A glutamine stood out among the alanines and other mostly nonpolar residues of the binding site on the target, a 2'-5' RNA ligase family protein from Schumannella. The starting design was an 85-residue minibinder that met this site with two helices. All structures and binding effects described here were computed, not measured.

Target sequence: MRFLVAAFLDDVALDAEFEPGTLPLHVTLLGPGDTHADQGQLEAGIEAALAAFAPLEVEAGDDELFGDAHDIEVTLLDDETGELDAVHRALIQQLRPLGVALVDASYAGAGFRPHVTATDGDRLDRGERVELDAVALLERDAHAEGGPVWRLIAQFPLI

Starting binder sequence: MSKKEKKRKEKLRKILEIIQRSMVFSKNYMDSIEKMLKEKLEKNKGDEEKKEELIKDFQEMKDFYLEQMVKLQEKFKETLKELAE

Computed backbone of the complex, before any changes:
Amino acid sequence: MRFLVAAFLDDVALDAEFEPGTLPLHVTLLGPGDTHADQGQLEAGIEAALAAFAPLEVEAGDDELFGDAHDIEVTLLDDETGELDAVHRALIQQLRPLGVALVDASYAGAGFRPHVTATDGDRLDRGERVELDAVALLERDAHAEGGPVWRLIAQFPLI
Amino acid sequence: MSKKEKKRKEKLRKILEIIQRSMVFSKNYMDSIEKMLKEKLEKNKGDEEKKEELIKDFQEMKDFYLEQMVKLQEKFKETLKELAE
């Protein structure tokens, strides 16, 4: 399956579907990636990685342009406590036995740069404080009617 | 007991269940680490540089799982204490 692990800034319902590029404001914590593990194994690994973490507080930093054409507007997050990095690394470690292949490994591990991509005229402003109290697992459905979508298939509270 | 107190205790019990499942998951993968390392070392027989890299990588993985288990055990104890209040 192709999957994405993200924290949304606002509540998003289970089974919600989004066209690529239309996800509500979120922080990608891992992925996109591919795995041959079944959904239950993937969910168990994500839950295990996150169970040691309480809700996260982060602050919006500077704007930057991402992508090969430098045309994707993002707001970088200041991770002063290192908790976002710790969650990211925990996901990598707990999912390693499941054979995850990241679509772009250059943005993982040492290359992890937590950010919120601007979407549909919405964005974080520098200095905004963000509390992340839940994580979502999304699955890409390449064969959905009307074209490929991301579907929110599981939620994990940060406890 | 109030409705608010019942919801608090229900939330704490769900947290205990999540921690317990997470400890089982982590233990199961920790138990398999030595088998996985043995298989990869056999595949790279004769390549000492690759073998050293694999040993270091799996040691870091084991260190993470052990540290994670300690964190989960402490969180379980604290949550039990809160539930008893």

Substitutions always refer to the binder. Each candidate was made from, and compared with, the current lead, initially the starting design.

## Candidate 1: I15Y+R21Q+K75E

Binder I15 lay against target I159, R21 formed a salt bridge with target E47, and K75 hydrogen-bonded to the target backbone at A51, F53 and I159. Predicted binding was sharply reduced, and no reliable pose emerged. Glutamate cannot donate hydrogen bonds as lysine does, and glutamine cannot form a salt bridge, but no single substitution could be blamed.

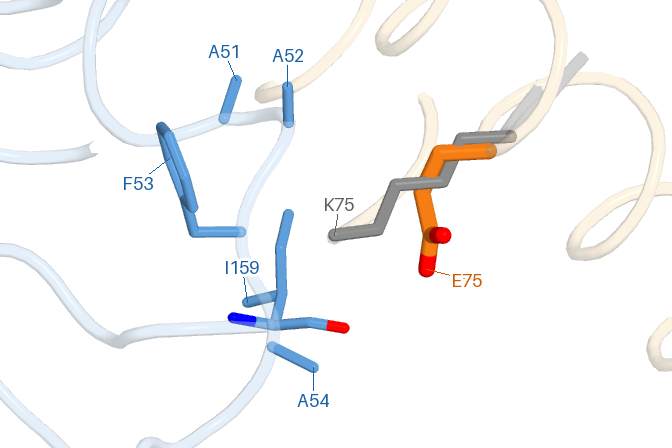
K75E overlaid on the lead's pose near target A51, F53 and I159, with the old side chain gray, the new one orange and target residues blue. These views use one predicted model apiece and draw its polar contacts as dashes; the text follows the consensus of the predictions, so the two can differ.

## Candidate 2: I19V

Binder I19, in the first helix, had no persistent target contact. Predicted binding was essentially unchanged. Valine also stayed clear of the target, which probably explained the tolerance.

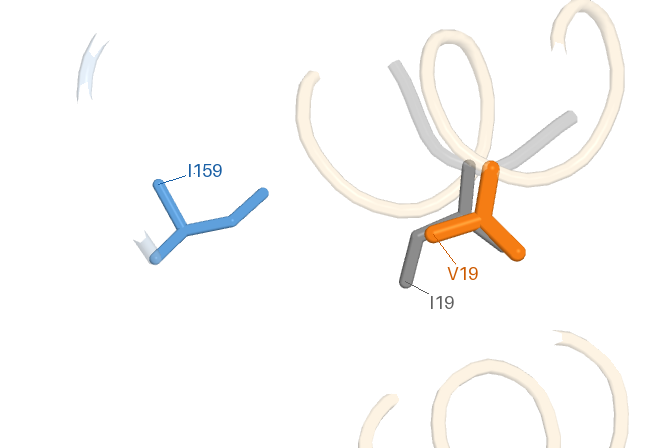
I19V, shown with target I159.

## Candidate 3: I18V+F25V+Y29W

Binder I18 touched target E47 and I159, F25 covered A44, G45 and A48, and Y29 rested on P97 and L98. The set was computed to be about neutral. V18 kept the same partners, V25 retained A44 and A48, and W29 met Q94 and P97. A large ring at position 25 thus appeared dispensable, although opposing effects could have cancelled.

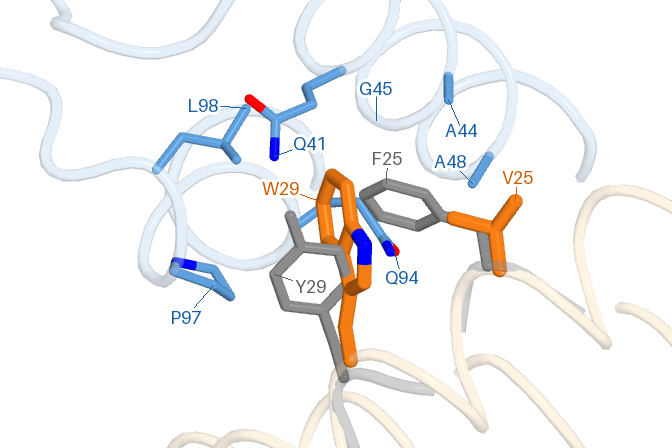
F25V and Y29W near target A44, A48, Q94 and P97.

## Candidate 4: F25M

The ring of binder F25 lay across target A44, G45 and A48. Its replacement was computed to be unfavorable. Methionine reached only A48, and binder F64 lost target Q94 while gaining R89. A long, flexible side chain may have seated poorly on this flat stretch of helix.

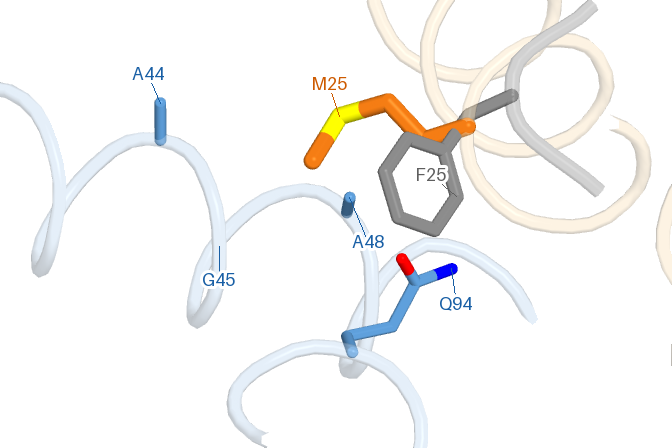
F25M near target A44, G45 and A48, with the old binder overlaid on the new pose.

## Candidate 5: Y29F

Binder Y29 contacted target P97 and L98. Removing its hydroxyl left predicted binding about the same. Phenylalanine kept P97 but not L98, suggesting that neither the hydroxyl nor the L98 contact contributed much here.

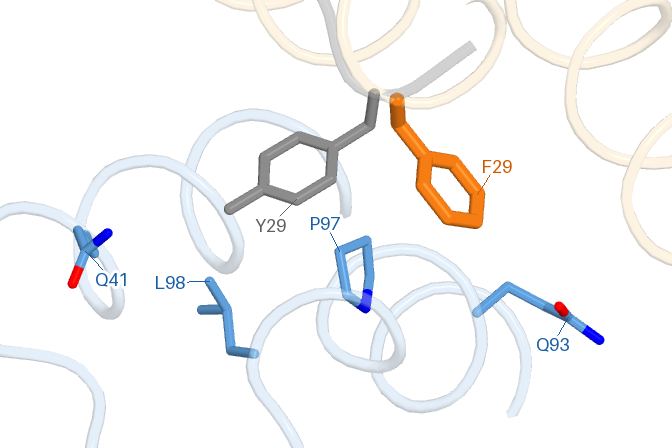
Y29F beside target P97 and L98.

## Candidate 6: R21N+M36Y+K71V

Binder R21 paired with target E47, M36 had no regular partner, and K71 leaned on target A52. The combination was expected to reduce affinity. N21 only grazed E47, whereas V71 kept A52 and Y36 made no lasting contact. The missing salt bridge was the likeliest cause, though it was not tested alone.

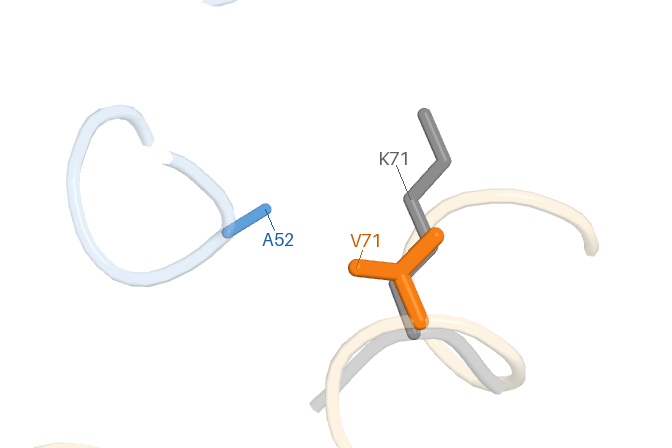
K71V beside target A52.

## Candidate 7: F64H+Y65L+K71F

In the binder's second helix, F64 covered target A90, Q93 and Q94, Y65 hydrogen-bonded to the Q93 backbone, and K71 touched A52. These substitutions were computed to be strongly unfavorable, and the complex could not be modelled with confidence. Histidine offers a smaller, more polar ring and leucine has no hydroxyl, so either could have loosened the hold around Q93; a role for K71F could not be excluded.

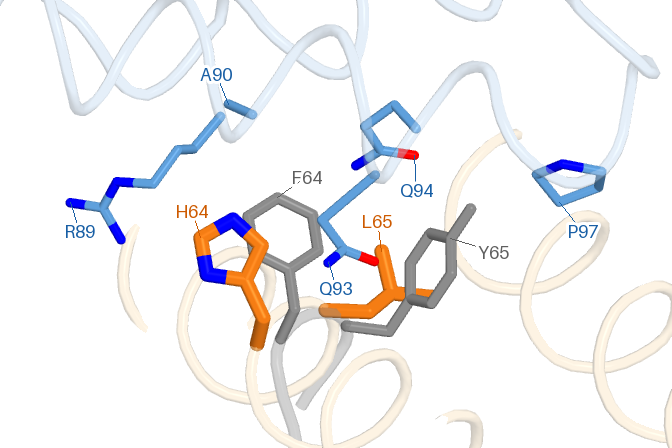
F64H and Y65L overlaid on the lead's pose near target A90, Q93 and Q94.

## Candidate 8: I15E+R21F+F25I

Binder I15, R21 and F25 contacted target I159, E47 and the A44–A48 stretch, respectively. Predicted binding was greatly reduced, with no dependable placement of the binder. The set put a charge beside a hydrophobic residue and removed the partner of E47, both plausible penalties. The effect of isoleucine at 25 remained unresolved.

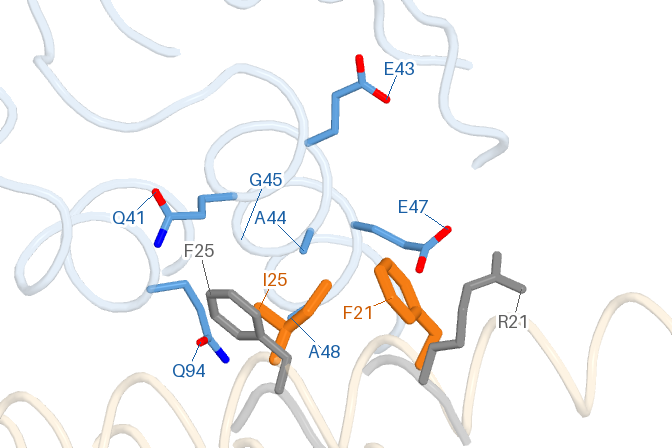
F25I and R21F overlaid on the lead's pose near target A44, E47 and A48.

## Candidate 9: S22D+Y29K+Q68I

Binder S22 sat against target A48, Y29 touched P97 and L98, and Q68 hydrogen-bonded to the backbone of A48 and A49. A large loss of affinity was expected, and the binding geometry was uncertain. Aspartate may have been costly to bury against alanine, and an isoleucine side chain cannot make the hydrogen bonds of Q68. These effects were not separated from that of Y29K.

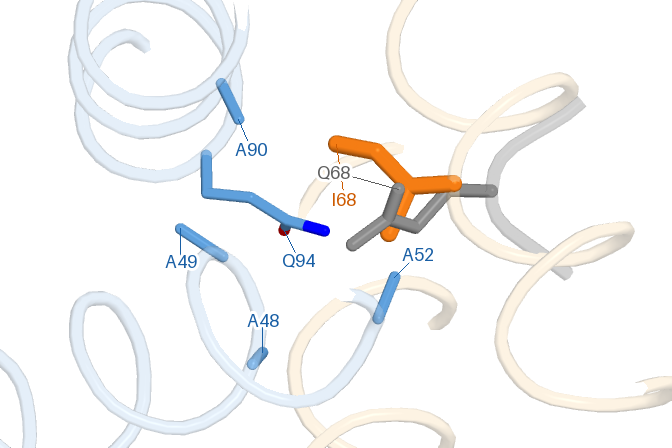
Q68I overlaid on the lead's pose near target A48, A49 and Q94.

## Candidate 10: M61E

Binder M61 rested on target P97. The substitution was computed to be unfavorable. E61 gained a hydrogen bond to target Q93 and a salt bridge with R96, but the pose shifted. Binder D57 lost its own bridge to R96, F64 left Q94, and Q68 lost its bond to A48. The new charge pair apparently did not repay the rearrangement.

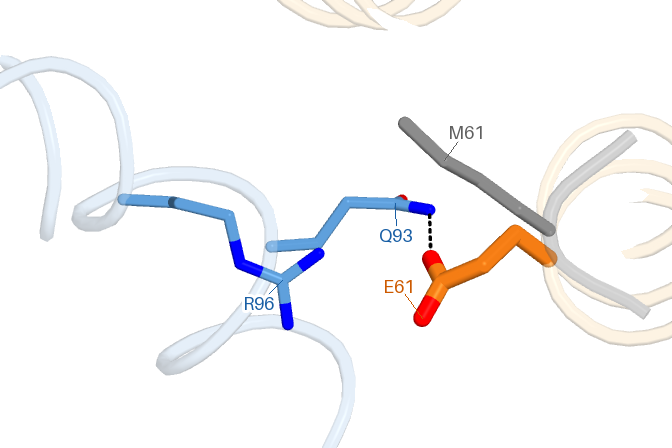
M61E near target Q93 and R96, with the old binder overlaid on the new pose.

## Candidate 11: F25T

Binder F25 spanned target A44, G45 and A48. With threonine there, predicted binding was improved, and this candidate became the current lead. T25 kept A44 and A48, while binder Y29 and Y65 gained hydrogen bonds to the target backbone at Q41 and Q94, respectively. A short side chain may have let the neighbors settle more closely than phenylalanine or methionine had. Valine had been neutral, but only alongside other substitutions.

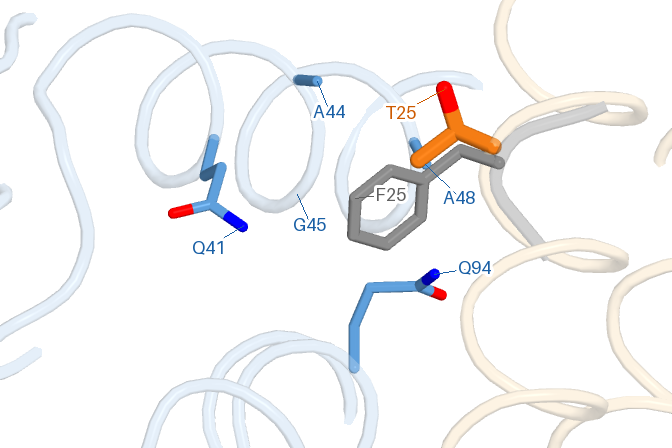
F25T near target Q41, A44, A48 and Q94.

## Candidate 12: S22G+S26T+Q68H

Binder S22 touched target A48, S26 hydrogen-bonded to Q94, and Q68 bonded to the backbone of A48 and A49. The set was expected to enhance affinity and was carried forward in full. G22 made little contact, T26 preserved the Q94 bond, and H68 lay against A49 while hydrogen-bonding to both the A48 backbone and Q94. Binder Y29 traded its bond to Q41 for one to the Q94 backbone. A closer polar fit around Q94 may have helped, but the credit belonged to the set as a whole.

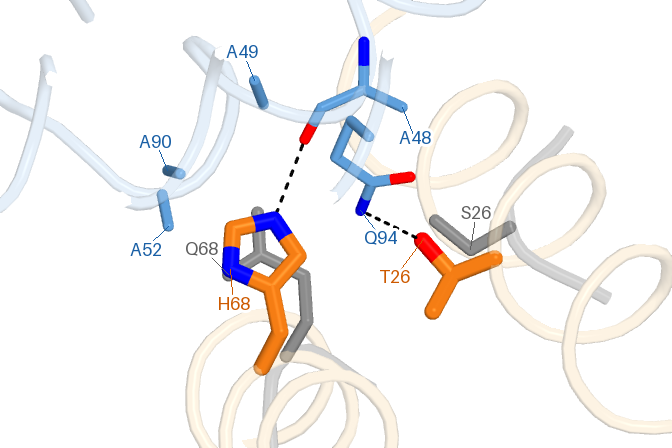
Q68H and S26T near target A48, A49 and Q94.

## Candidate 13: T26Y

Binder T26 hydrogen-bonded to target Q94. This single substitution was computed to be highly unfavorable and yielded no trustworthy pose. Tyrosine also carries a hydroxyl, but at the end of a large ring that probably could not fit where serine and threonine had.

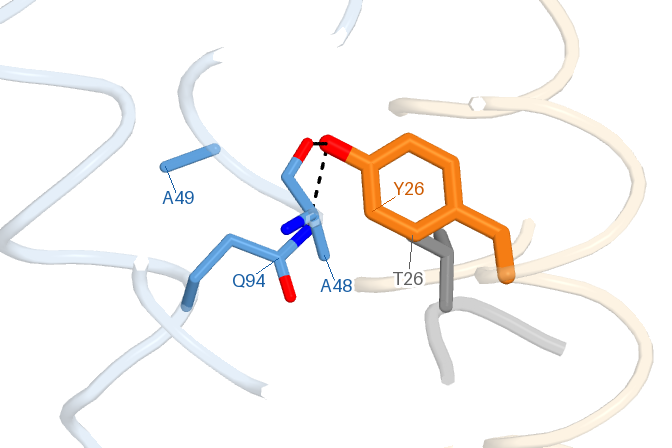
T26Y overlaid on the lead's pose near target A48, A49 and Q94.

## Candidate 14: E10A

Binder E10, early in the first helix, made no sustained target contact. No appreciable change in affinity was expected. Alanine made none either, consistent with a position outside the interface.

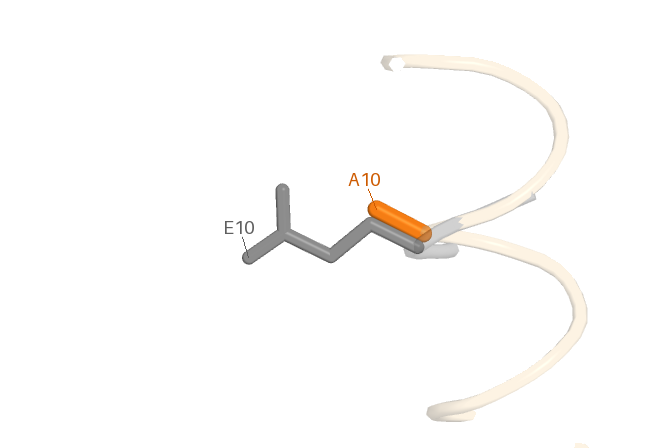
E10A, with no target residue close enough to be drawn.

## Candidate 15: Y29N

In the current lead, binder Y29 contacted target Q94 and P97 and hydrogen-bonded to the Q94 backbone. Predicted binding was improved, making this the new lead. N29 kept the backbone bond and P97 contact and added a bond to the Q94 side chain. Binder S32 also reached P97, as M36 and M61 left it. The compact amide probably complemented glutamine better than the aromatic rings tried here.

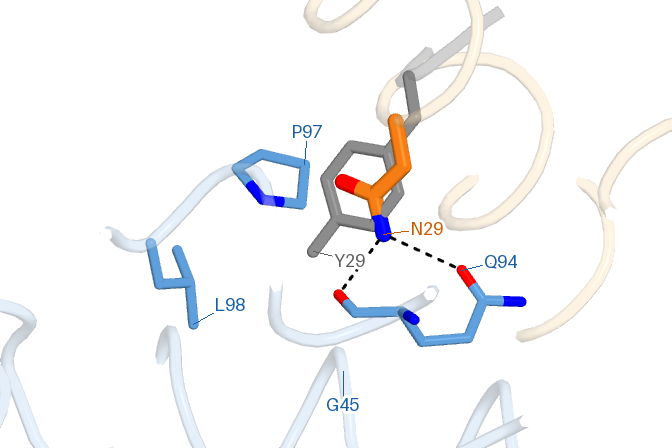
Y29N beside target Q94 and P97.

## Candidate 16: T26L+N29M+F64A

Binder T26 and N29 hydrogen-bonded to target Q94, and F64 covered A90, Q93 and Q94. The combination was expected to reduce affinity substantially. L26 scarcely reached Q94, M29 lay against L98, and A64 only brushed Q93. Stripping Q94 of both polar partners and aromatic cover was the likely reason, although the individual costs were unknown.

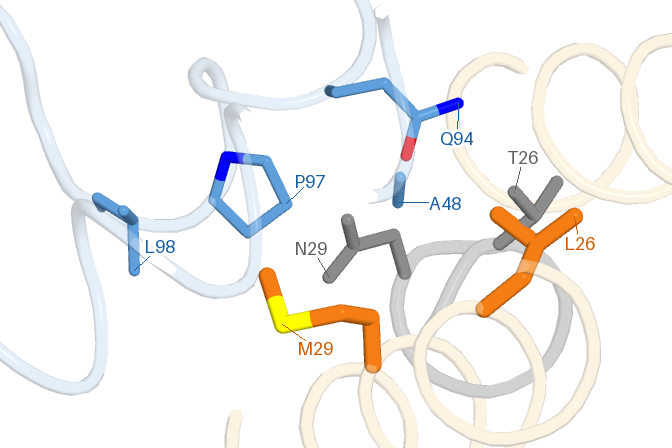
N29M and T26L near target Q94, P97 and L98.

## Final design and target preferences

The best design overall was candidate 15, carrying S22G+F25T+S26T+Y29N+Q68H. Its predicted binding was far better than that of the starting design, and its interface was modelled with confidence.

Final binder sequence: MSKKEKKRKEKLRKILEIIQRGMVTTKNNMDSIEKMLKEKLEKNKGDEEKKEELIKDFQEMKDFYLEHMVKLQEKFKETLKELAE

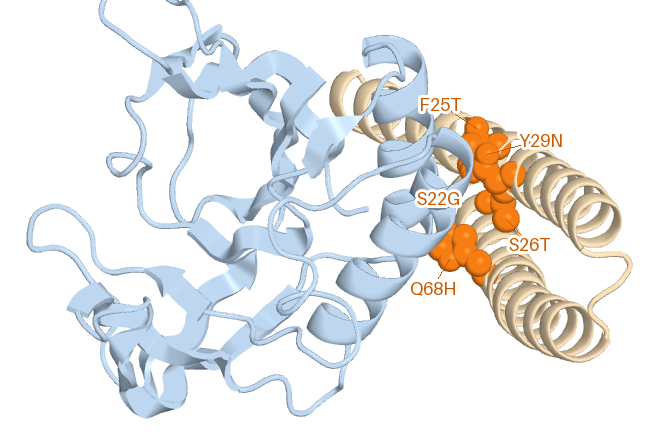
The final complex, with the target pale blue, the binder pale orange and side chains that differ from the start as orange spheres.

The predictions favored compact polar partners for target Q94: threonine or serine at binder position 26 and asparagine at 29. Facing target A48, they favored threonine at 25 and, as part of a set, glycine at 22 and a hydrogen-bonding histidine at 68.

Around this center, the favored design retained binder F64 and Y65 near target Q93, L72 on A51 and A52, and I15 and I18 against I159. R21 supplied a positive charge for target E47, and K75 bonded to the backbone at A51, F53 and I159. Support for keeping these came from their contacts and, for some, from combined substitutions rather than isolated ones.

The predictions argued against a bulky ring at binder position 26, methionine at 25 and glutamate at 61. Less specifically, they disfavored combinations that removed R21, placed acidic residues against nonpolar target surface, or replaced hydrogen-bonding side chains with hydrophobic ones.